Side-chain replacements in a nanobody against a FAS1 domain-containing protein

The target is a FAS1 domain-containing protein, possibly one domain of it: MADIVDIAVGAGSFQTLVTAVQVAGLVETLKSPGPFTVFAPNDDAFAKLPPGTIQTLVQNIPQLTRILTYHVVPGKLTRDDLAQLGTVTSVEGSSIKIDCTDGFEVKNATVVAADIIADNGVIHVIDTVILMG

The starting binder is a nanobody: QVQLVESGGGLVQAGGSLRLSCAASGYDFDNYTVGWFRQAPGKEREGVAAMNLREGATLYADSVKGRFTISRDKGKNTVYLQMDSLKPEDTATYYCAAFRHIRGRVEDEHWGQGTQVTVSS

This is the structural model for those sequences.
Amino acid sequence: MADIVDIAVGAGSFQTLVTAVQVAGLVETLKSPGPFTVFAPNDDAFAKLPPGTIQTLVQNIPQLTRILTYHVVPGKLTRDDLAQLGTVTSVEGSSIKIDCTDGFEVKNATVVAADIIADNGVIHVIDTVILMG
Amino acid sequence: QVQLVESGGGLVQAGGSLRLSCAASGYDFDNYTVGWFRQAPGKEREGVAAMNLREGATLYADSVKGRFTISRDKGKNTVYLQMDSLKPEDTATYYCAAFRHIRGRVEDEHWGQGTQVTVSS
């Protein structure tokens, strides 16, 4: 019933992420059967970005797409699954390091709400936007 | 093949308004995200606004938010940039561009030729 996009829209705390996904044209992809695991920055996470960062995203829509797909991993991966894997590969193609030894860290971000189950995947809410490299 | 033509540029005094148009020809335009970009002499091109034509979602650069409005006329296959409260810093060549995603990648990218906007003090 509720896919990843439905949950993000309904929560109200992902307004920037939802807008970015819509502008990038990724809604249809993220509503497909997947499954997907999404590391979803909330609005507070986007607010941590330097001034002018949104301007950079509109400058290069292909780059916006790559950043958004870096937050998406194939599979329905819970915290425990991610801890066992240690490293995952995003839809964008780059690696993401997982560290669950003291909390739940995804690259440089902390997961603030884990294991939100959707019809087509799992959402883990993160406190910082993650970037390739 | 999508072709884009910008119009509506010109000279305007600070505080004034202009409305830019991006007229599109071609098949399946509603599956694109359209962006407005600008480039002043000696500066890098910067995006100012974008609109996904299917979803209607918009995104603005902080420097223009509240002053510029992107919109569309579905009947005319045209996207607009309404520019209000113009400043000399807005002086640039303005371009529209259309992007289409297939399977999460940009597969199609088209640019217009540009229209000059000059804002005098």
């Amino acid at each position: 019933m509720a896919d990843i996009v439905d949950i993000a829209v309904g929560a109200g705390s992902f307004q920037t992420l939802v807008t970015a996904v819509q502008v990038a044209g990724l809604v249809e992809t993220l509503k497909s059967p997947g499954p997907f695991t999404v590391f979803a920055p909330n609005d507070d996470a986007f607010a941590k970005l330097p001034p002018g960062t949104i301007q950079t995203l509109v400058q290069n829509i292909p780059q916006l797409t790559r950043i958004l797909t870096y937050h998406v991993v194939p599979g329905k991966l819970t915290r425990d699954d991610l801890a066992q894997l240690g490293t995952v590969t995003s839809v964008e193609g780059s690696s993401i390091k997982i560290d669950c030894t003291d909390g739940f860290e995804v690259k440089n971000a902390t997961v603030v709400a884990a294991d939100i189950i959707a019809d087509n995947g799992v959402i883990h809410v993160i406190d910082t936007v993650i970037l390739m490299g | 093949q999508v072709q884009l033509v910008e119009s509506g540029g010109g000279l305007v005094q600070a505080g004034g308004s202009l409305r830019l148009s991006c007229a599109a020809s071609g098949y399946d335009f509603d599956n694109y995200t359209v962006g407005w970009f600008r480039q002043a002499p000696g500066k890098e091109r910067e995006g100012v606004a974008a609109m996904n034509l299917r979803e209607g979602a918009t995104l603005y650069a902080d420097s223009v938010k509240g002053r510029f409005t992107i919109s569309r006329d579905k009947g005319k296959n045209t996207v607009y940039l309404q520019m209000d409260s113009l400043k000399p810093e807005d002086t640039a060549t303005y371009y529209c561009a259309a992007f289409r995603h297939i399977r999460g990648r940009v597969e199609d990218e088209h640019w217009g030729q540009g229209t000059q906007v000059t804002v005098s003090s």

The site is mostly helical and spans two stretches of the target, roughly Thr19 to Thr29 and Gln55 to Thr69. Numbering runs sequentially along each chain and follows no antibody scheme. At the start, the binder's Thr33 in CDR1 and Asn52 in CDR2 hydrogen-bond to the target backbone at Val23 and Gln22, respectively. CDR3 lies against the target's Ile61, Pro62 and Thr65, and the framework meets its Gln55 and Gln59.

Every structure and outcome here is a computed prediction, and no binding has been measured. Each mutant is made from, and compared with, the best design so far, called the parent.

The first mutant, His101 to Phe in CDR3, is a keeper, predicted to bind the target better. The histidine rests on the target's Thr65 and hydrogen-bonds to it. Phenylalanine gives up that bond but stays against Thr65 and adds Ala24 and Ile61. These new neighbours are nonpolar, which suggests that covering them is worth more than the polar contact. Phe101 is carried forward.

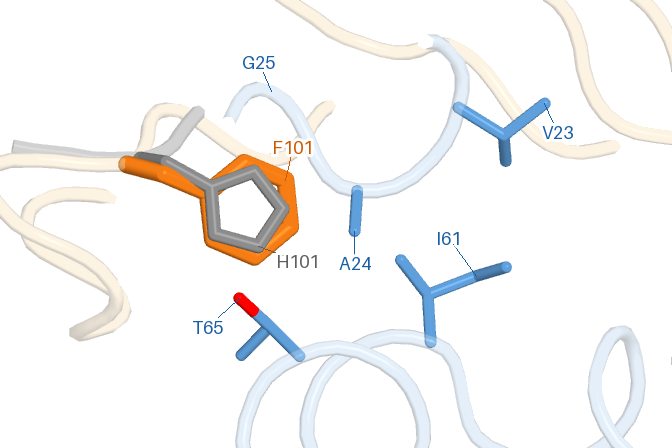
His101 to Phe beside the target's Ala24, Ile61 and Thr65, with the old side chain gray, the new one orange and target residues blue. Dashes in these pictures mark polar contacts in a single prediction; a bond that most other predictions lack is treated as absent in the text.

With Leu59 to Arg in CDR2, the predicted grip on the target loosens sharply. In the parent, the leucine lightly touches the target's Thr19, Val23, Val58 and Leu64, while the mutant has no reliable placement on the target. A long, charged side chain is probably hard to accommodate in such hydrophobic surroundings, where nothing obvious offsets its charge. Leu59 stays.

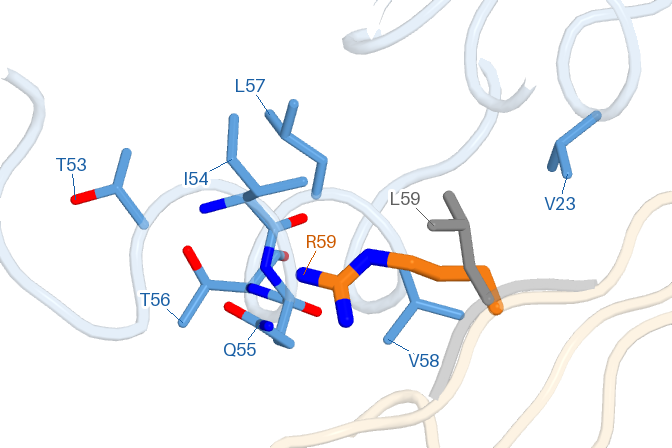
Leu59 to Arg, with the mutant laid onto the parent's pose near the target's Val23, Gln55 and Val58.

With Arg103 to Gln in CDR3, the modelled association seems to hold. Arginine grazes the target's Thr29 and Val91, and glutamine grazes only Thr29. The position appears peripheral, with little depending on its charge. The parent is unchanged.

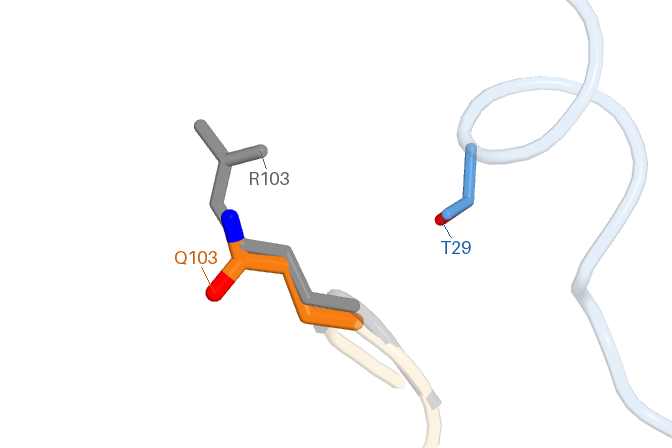
Arg103 to Gln near the target's Thr29.

The Glu55 to Tyr mutant, in CDR2, looks like a better binder than the parent in the prediction. Both side chains lie against the target's Gln22 and Val27, but tyrosine also hydrogen-bonds to its Glu28, and the binder's Ala57 picks up the target's Thr19. Tyrosine plausibly suits this spot twice over: its ring covers the valine, and it offers a hydrogen-bond donor to a carboxylate that glutamate would tend to repel. Tyr55 joins the parent.

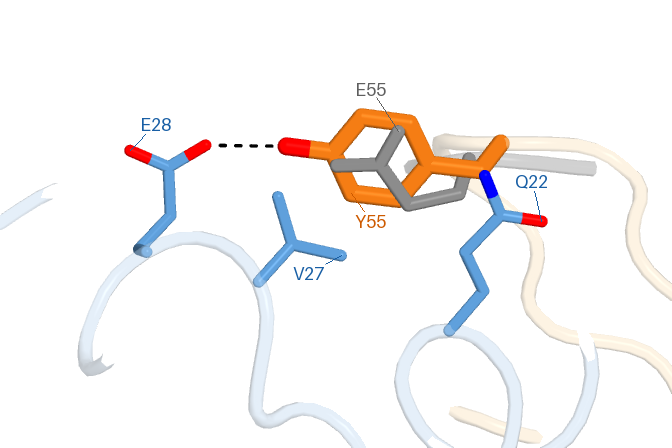
Glu55 to Tyr with the target's Gln22, Val27 and Glu28.

The Ala57 to Pro mutant, also in CDR2, is one to drop, with far worse predicted binding. Alanine sits against the target's Thr19 and Gln22, whereas proline leaves the complex without a dependable pose. Proline restricts the backbone and removes its amide hydrogen, either of which could upset a loop lying this close to the target helix.

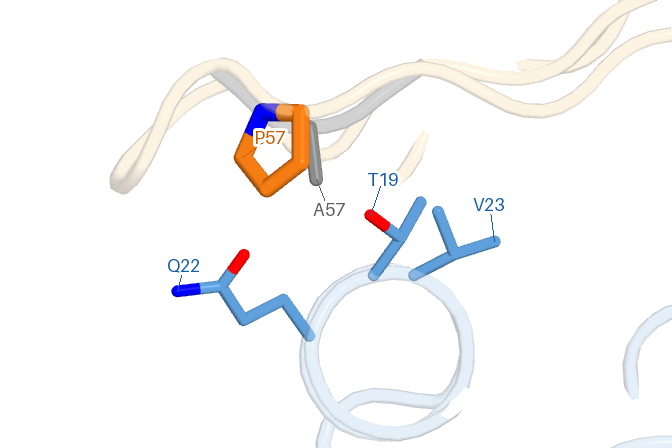
Ala57 to Pro by the target's Thr19, Gln22 and Val23.

With Tyr55 to Ser, the computed grip becomes much looser. Serine only brushes the target's Gln22. The contact with Val27 and the hydrogen bond to Glu28 disappear, and the binder's Ala57 loses the target's Thr19. A hydroxyl alone seems insufficient without a ring to carry it across the surface. Tyr55 is retained.

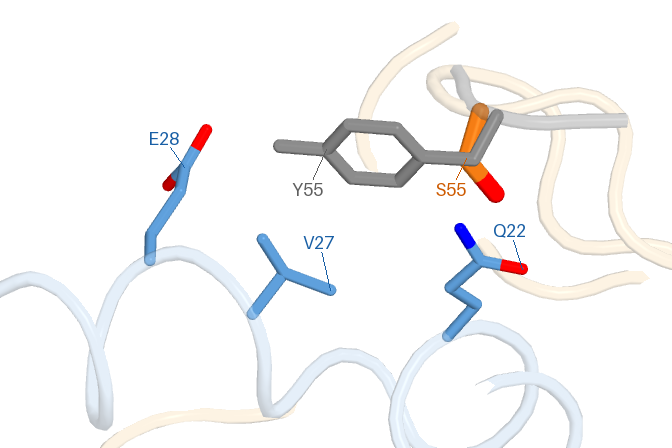
Tyr55 to Ser with the target's Gln22, Val27 and Glu28.

With Phe99 to Tyr in CDR3, the predicted association seems to improve. Both rings rest on the target's Ile61 and Pro62, a natural seat for an aromatic side chain. No hydrogen bond appears for the added hydroxyl, so the contacts do not explain the gain. Tyr99 is carried forward.

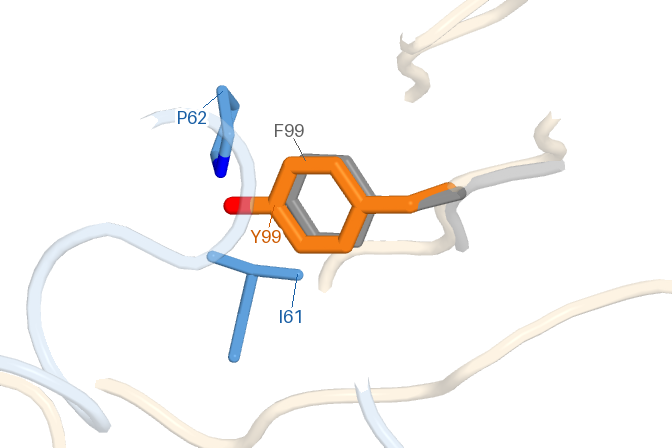
Phe99 to Tyr against the target's Ile61 and Pro62.

The Asp28 to Thr mutant, in CDR1, is modelled as neither a better nor a worse binder than the parent. Neither residue makes a lasting contact with the target. The binder's Phe101 loses its contact with the target's Thr65 at no apparent cost, which suggests that this contact is dispensable. The parent keeps Asp28.

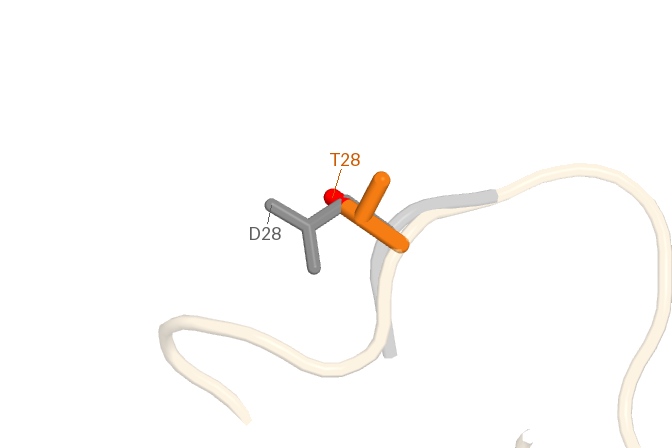
Asp28 to Thr, with no target residue close enough to be drawn.

The Arg105 to Leu mutant, in CDR3, is predicted to bind worse and is dropped. Arginine lightly touches the target's Thr65, Val91 and Glu92, while leucine makes no persistent contact. No salt bridge is seen, but a positive charge near Glu92 may still help at a distance.

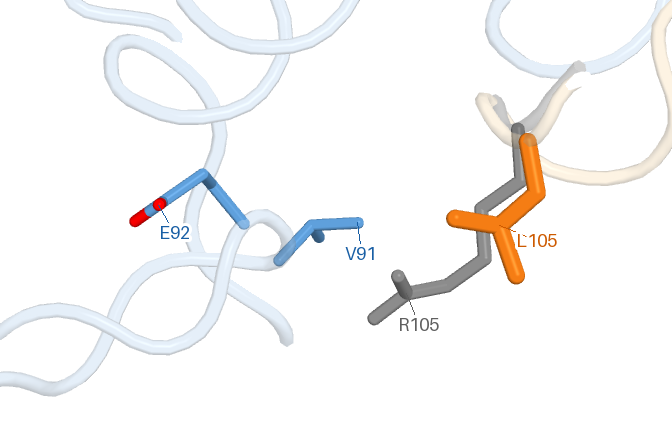
Arg105 to Leu near the target's Val91 and Glu92.

The next mutant combines Asn31 to Gly in CDR1, Ala57 to Gly in CDR2, and Ile102 to Leu and Asp108 to Glu in CDR3, and its predicted grip tightens. Binder positions 31, 102 and 108 have no stable target contact before or after. At 57, alanine's packing against the target's Thr19 and Gln22 gives way to a hydrogen bond from the glycine backbone to Gln22. A closer, more flexible loop would fit both this result and the proline one, but no replacement is tested alone, so none can take the credit. All four enter the parent.

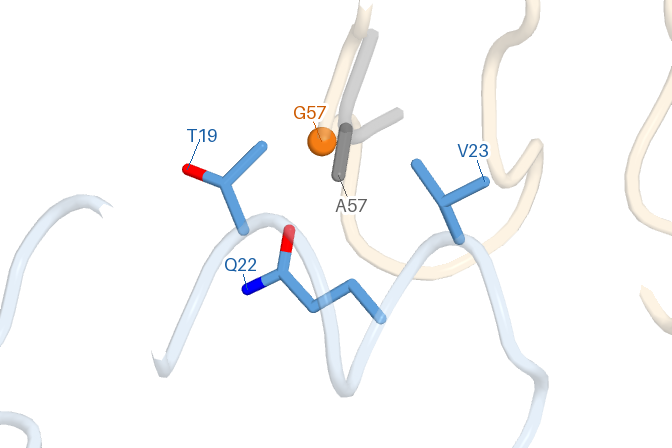
Ala57 to Gly by the target's Thr19, Gln22 and Val23.

With Thr33 to Ala in CDR1, Gly56 to Glu in CDR2, and Phe101 to Met and Arg103 to Thr in CDR3, the modelled association seems to deteriorate badly. No trustworthy pose emerges. In the parent, Thr33 leans on the target's Val23 and hydrogen-bonds to its backbone, and Phe101 covers the target's Ala24, Gly25 and Ile61. Gly56 and Arg103 just skim the target's Gln22 and Thr29, respectively. Losing the threonine hydroxyl or the aromatic ring could be costly, as could crowding CDR2 with glutamate, but the effects cannot be separated. None is kept.

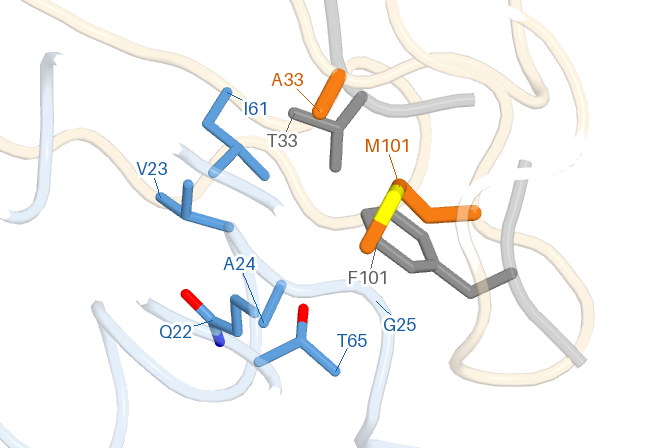
Phe101 to Met and Thr33 to Ala among the target's Val23, Ala24, Gly25 and Ile61.

The Tyr55 to Asn mutant looks like a worse binder than the parent in the model. Asparagine lies against the target's Gln22 and hydrogen-bonds to its backbone, but reaches neither Val27 nor Glu28. The binder's Gly57 also loses its bond to Gln22. The new bond apparently does not repay these losses, and tyrosine stays.

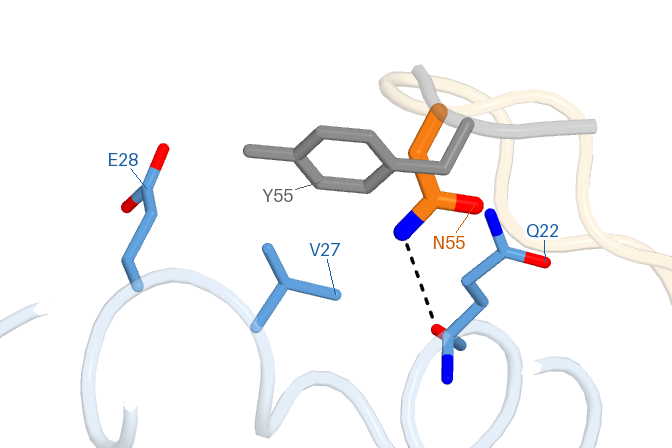
Tyr55 to Asn with the target's Gln22, Val27 and Glu28.

The Tyr55 to Asp mutant is also dropped, with weaker predicted binding. Aspartate keeps contact with the target's Gln22 and Val27, and the binder's framework Ala61 gains the target's Gln55. The link to the target's Glu28 is gone, however, and a negative charge again sits near it. As with glutamate, touching Gln22 and Val27 seems insufficient to match tyrosine.

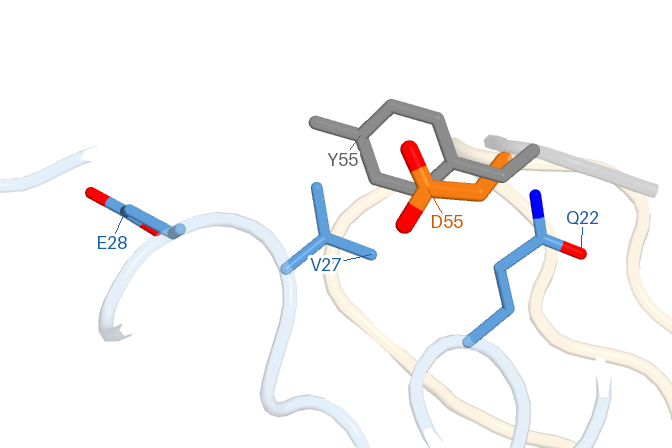
Tyr55 to Asp with the target's Gln22, Val27 and Glu28.

With Ala50 to Gly, Arg54 to Ser and Tyr55 to Leu in CDR2, plus Tyr99 to Phe in CDR3, the predicted grip loosens greatly. Arg54 forms a salt bridge with the target's Glu28 in the parent, whereas serine has no regular contact. Leu55 still covers the target's Gln22 and Val27 but misses Glu28. Position 50 remains in light contact, and Phe99 keeps the target's Ile61 and Pro62, although it undoes an earlier gain. Elsewhere, the binder's Glu46 gains a hydrogen bond to the target's Gln59, and its Leu59 meets the target's Ala20. Losing both links to Glu28 is a plausible cause of the decline, though this mutant cannot isolate it. The parent stands.

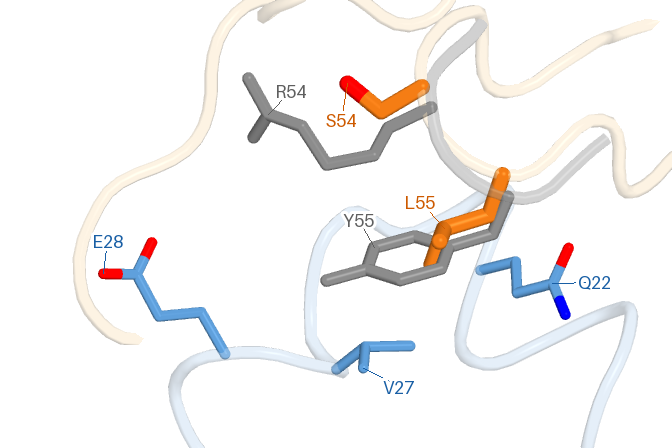
Tyr55 to Leu and Arg54 to Ser with the target's Gln22, Val27 and Glu28.

With Tyr99 to Trp, the computed association seems to hold. The larger ring rests on the same target residues, Ile61 and Pro62, so there appears to be room for it but no reward. Tyr99 stays.

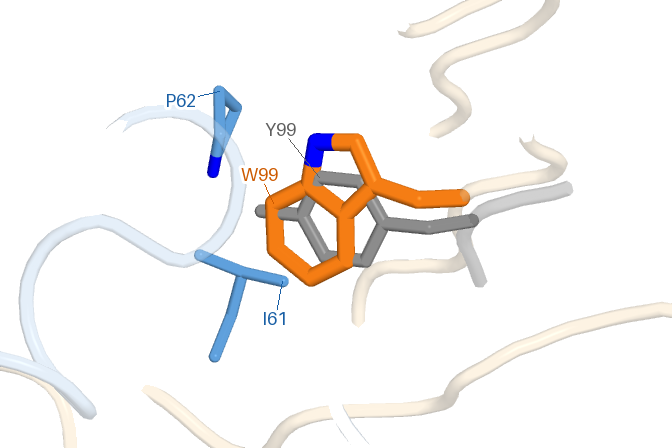
Tyr99 to Trp against the target's Ile61 and Pro62.

The best design overall carries Asn31 to Gly, Glu55 to Tyr, Ala57 to Gly, Phe99 to Tyr, His101 to Phe, Ile102 to Leu and Asp108 to Glu. It is predicted to bind far better than the starting nanobody, through a confidently modelled interface: QVQLVESGGGLVQAGGSLRLSCAASGYDFDGYTVGWFRQAPGKEREGVAAMNLRYGGTLYADSVKGRFTISRDKGKNTVYLQMDSLKPEDTATYYCAAYRFLRGRVEEEHWGQGTQVTVSS

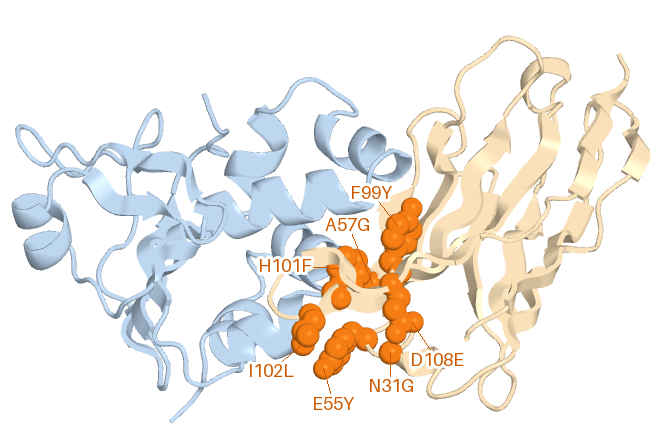
The final complex, with the target pale blue, the binder pale orange and side chains that differ from the start as orange spheres.

The predictions favor a binder that covers this target's nonpolar patches and adds hydrogen bonds alongside them. In CDR3, that means phenylalanine at 101 over the target's Ala24, Gly25 and Ile61, and tyrosine or tryptophan at 99 over its Ile61 and Pro62. In CDR2, it means leucine at 59 against the target's Thr19, Val23 and Val58, and tyrosine at 55 spanning its Gln22, Val27 and Glu28. The best model also uses the binder's Arg54 to pair with Glu28, and its Thr33, Asn52 and Gly57 to hydrogen-bond to the target's Gln22 and Val23, although their individual worth is untested. On the binder, the predictions argue against arginine at 59, proline at 57, short or acidic side chains at 55, and trading Arg105 for leucine, while positions 28 and 103 each tolerate the one replacement tried alone there.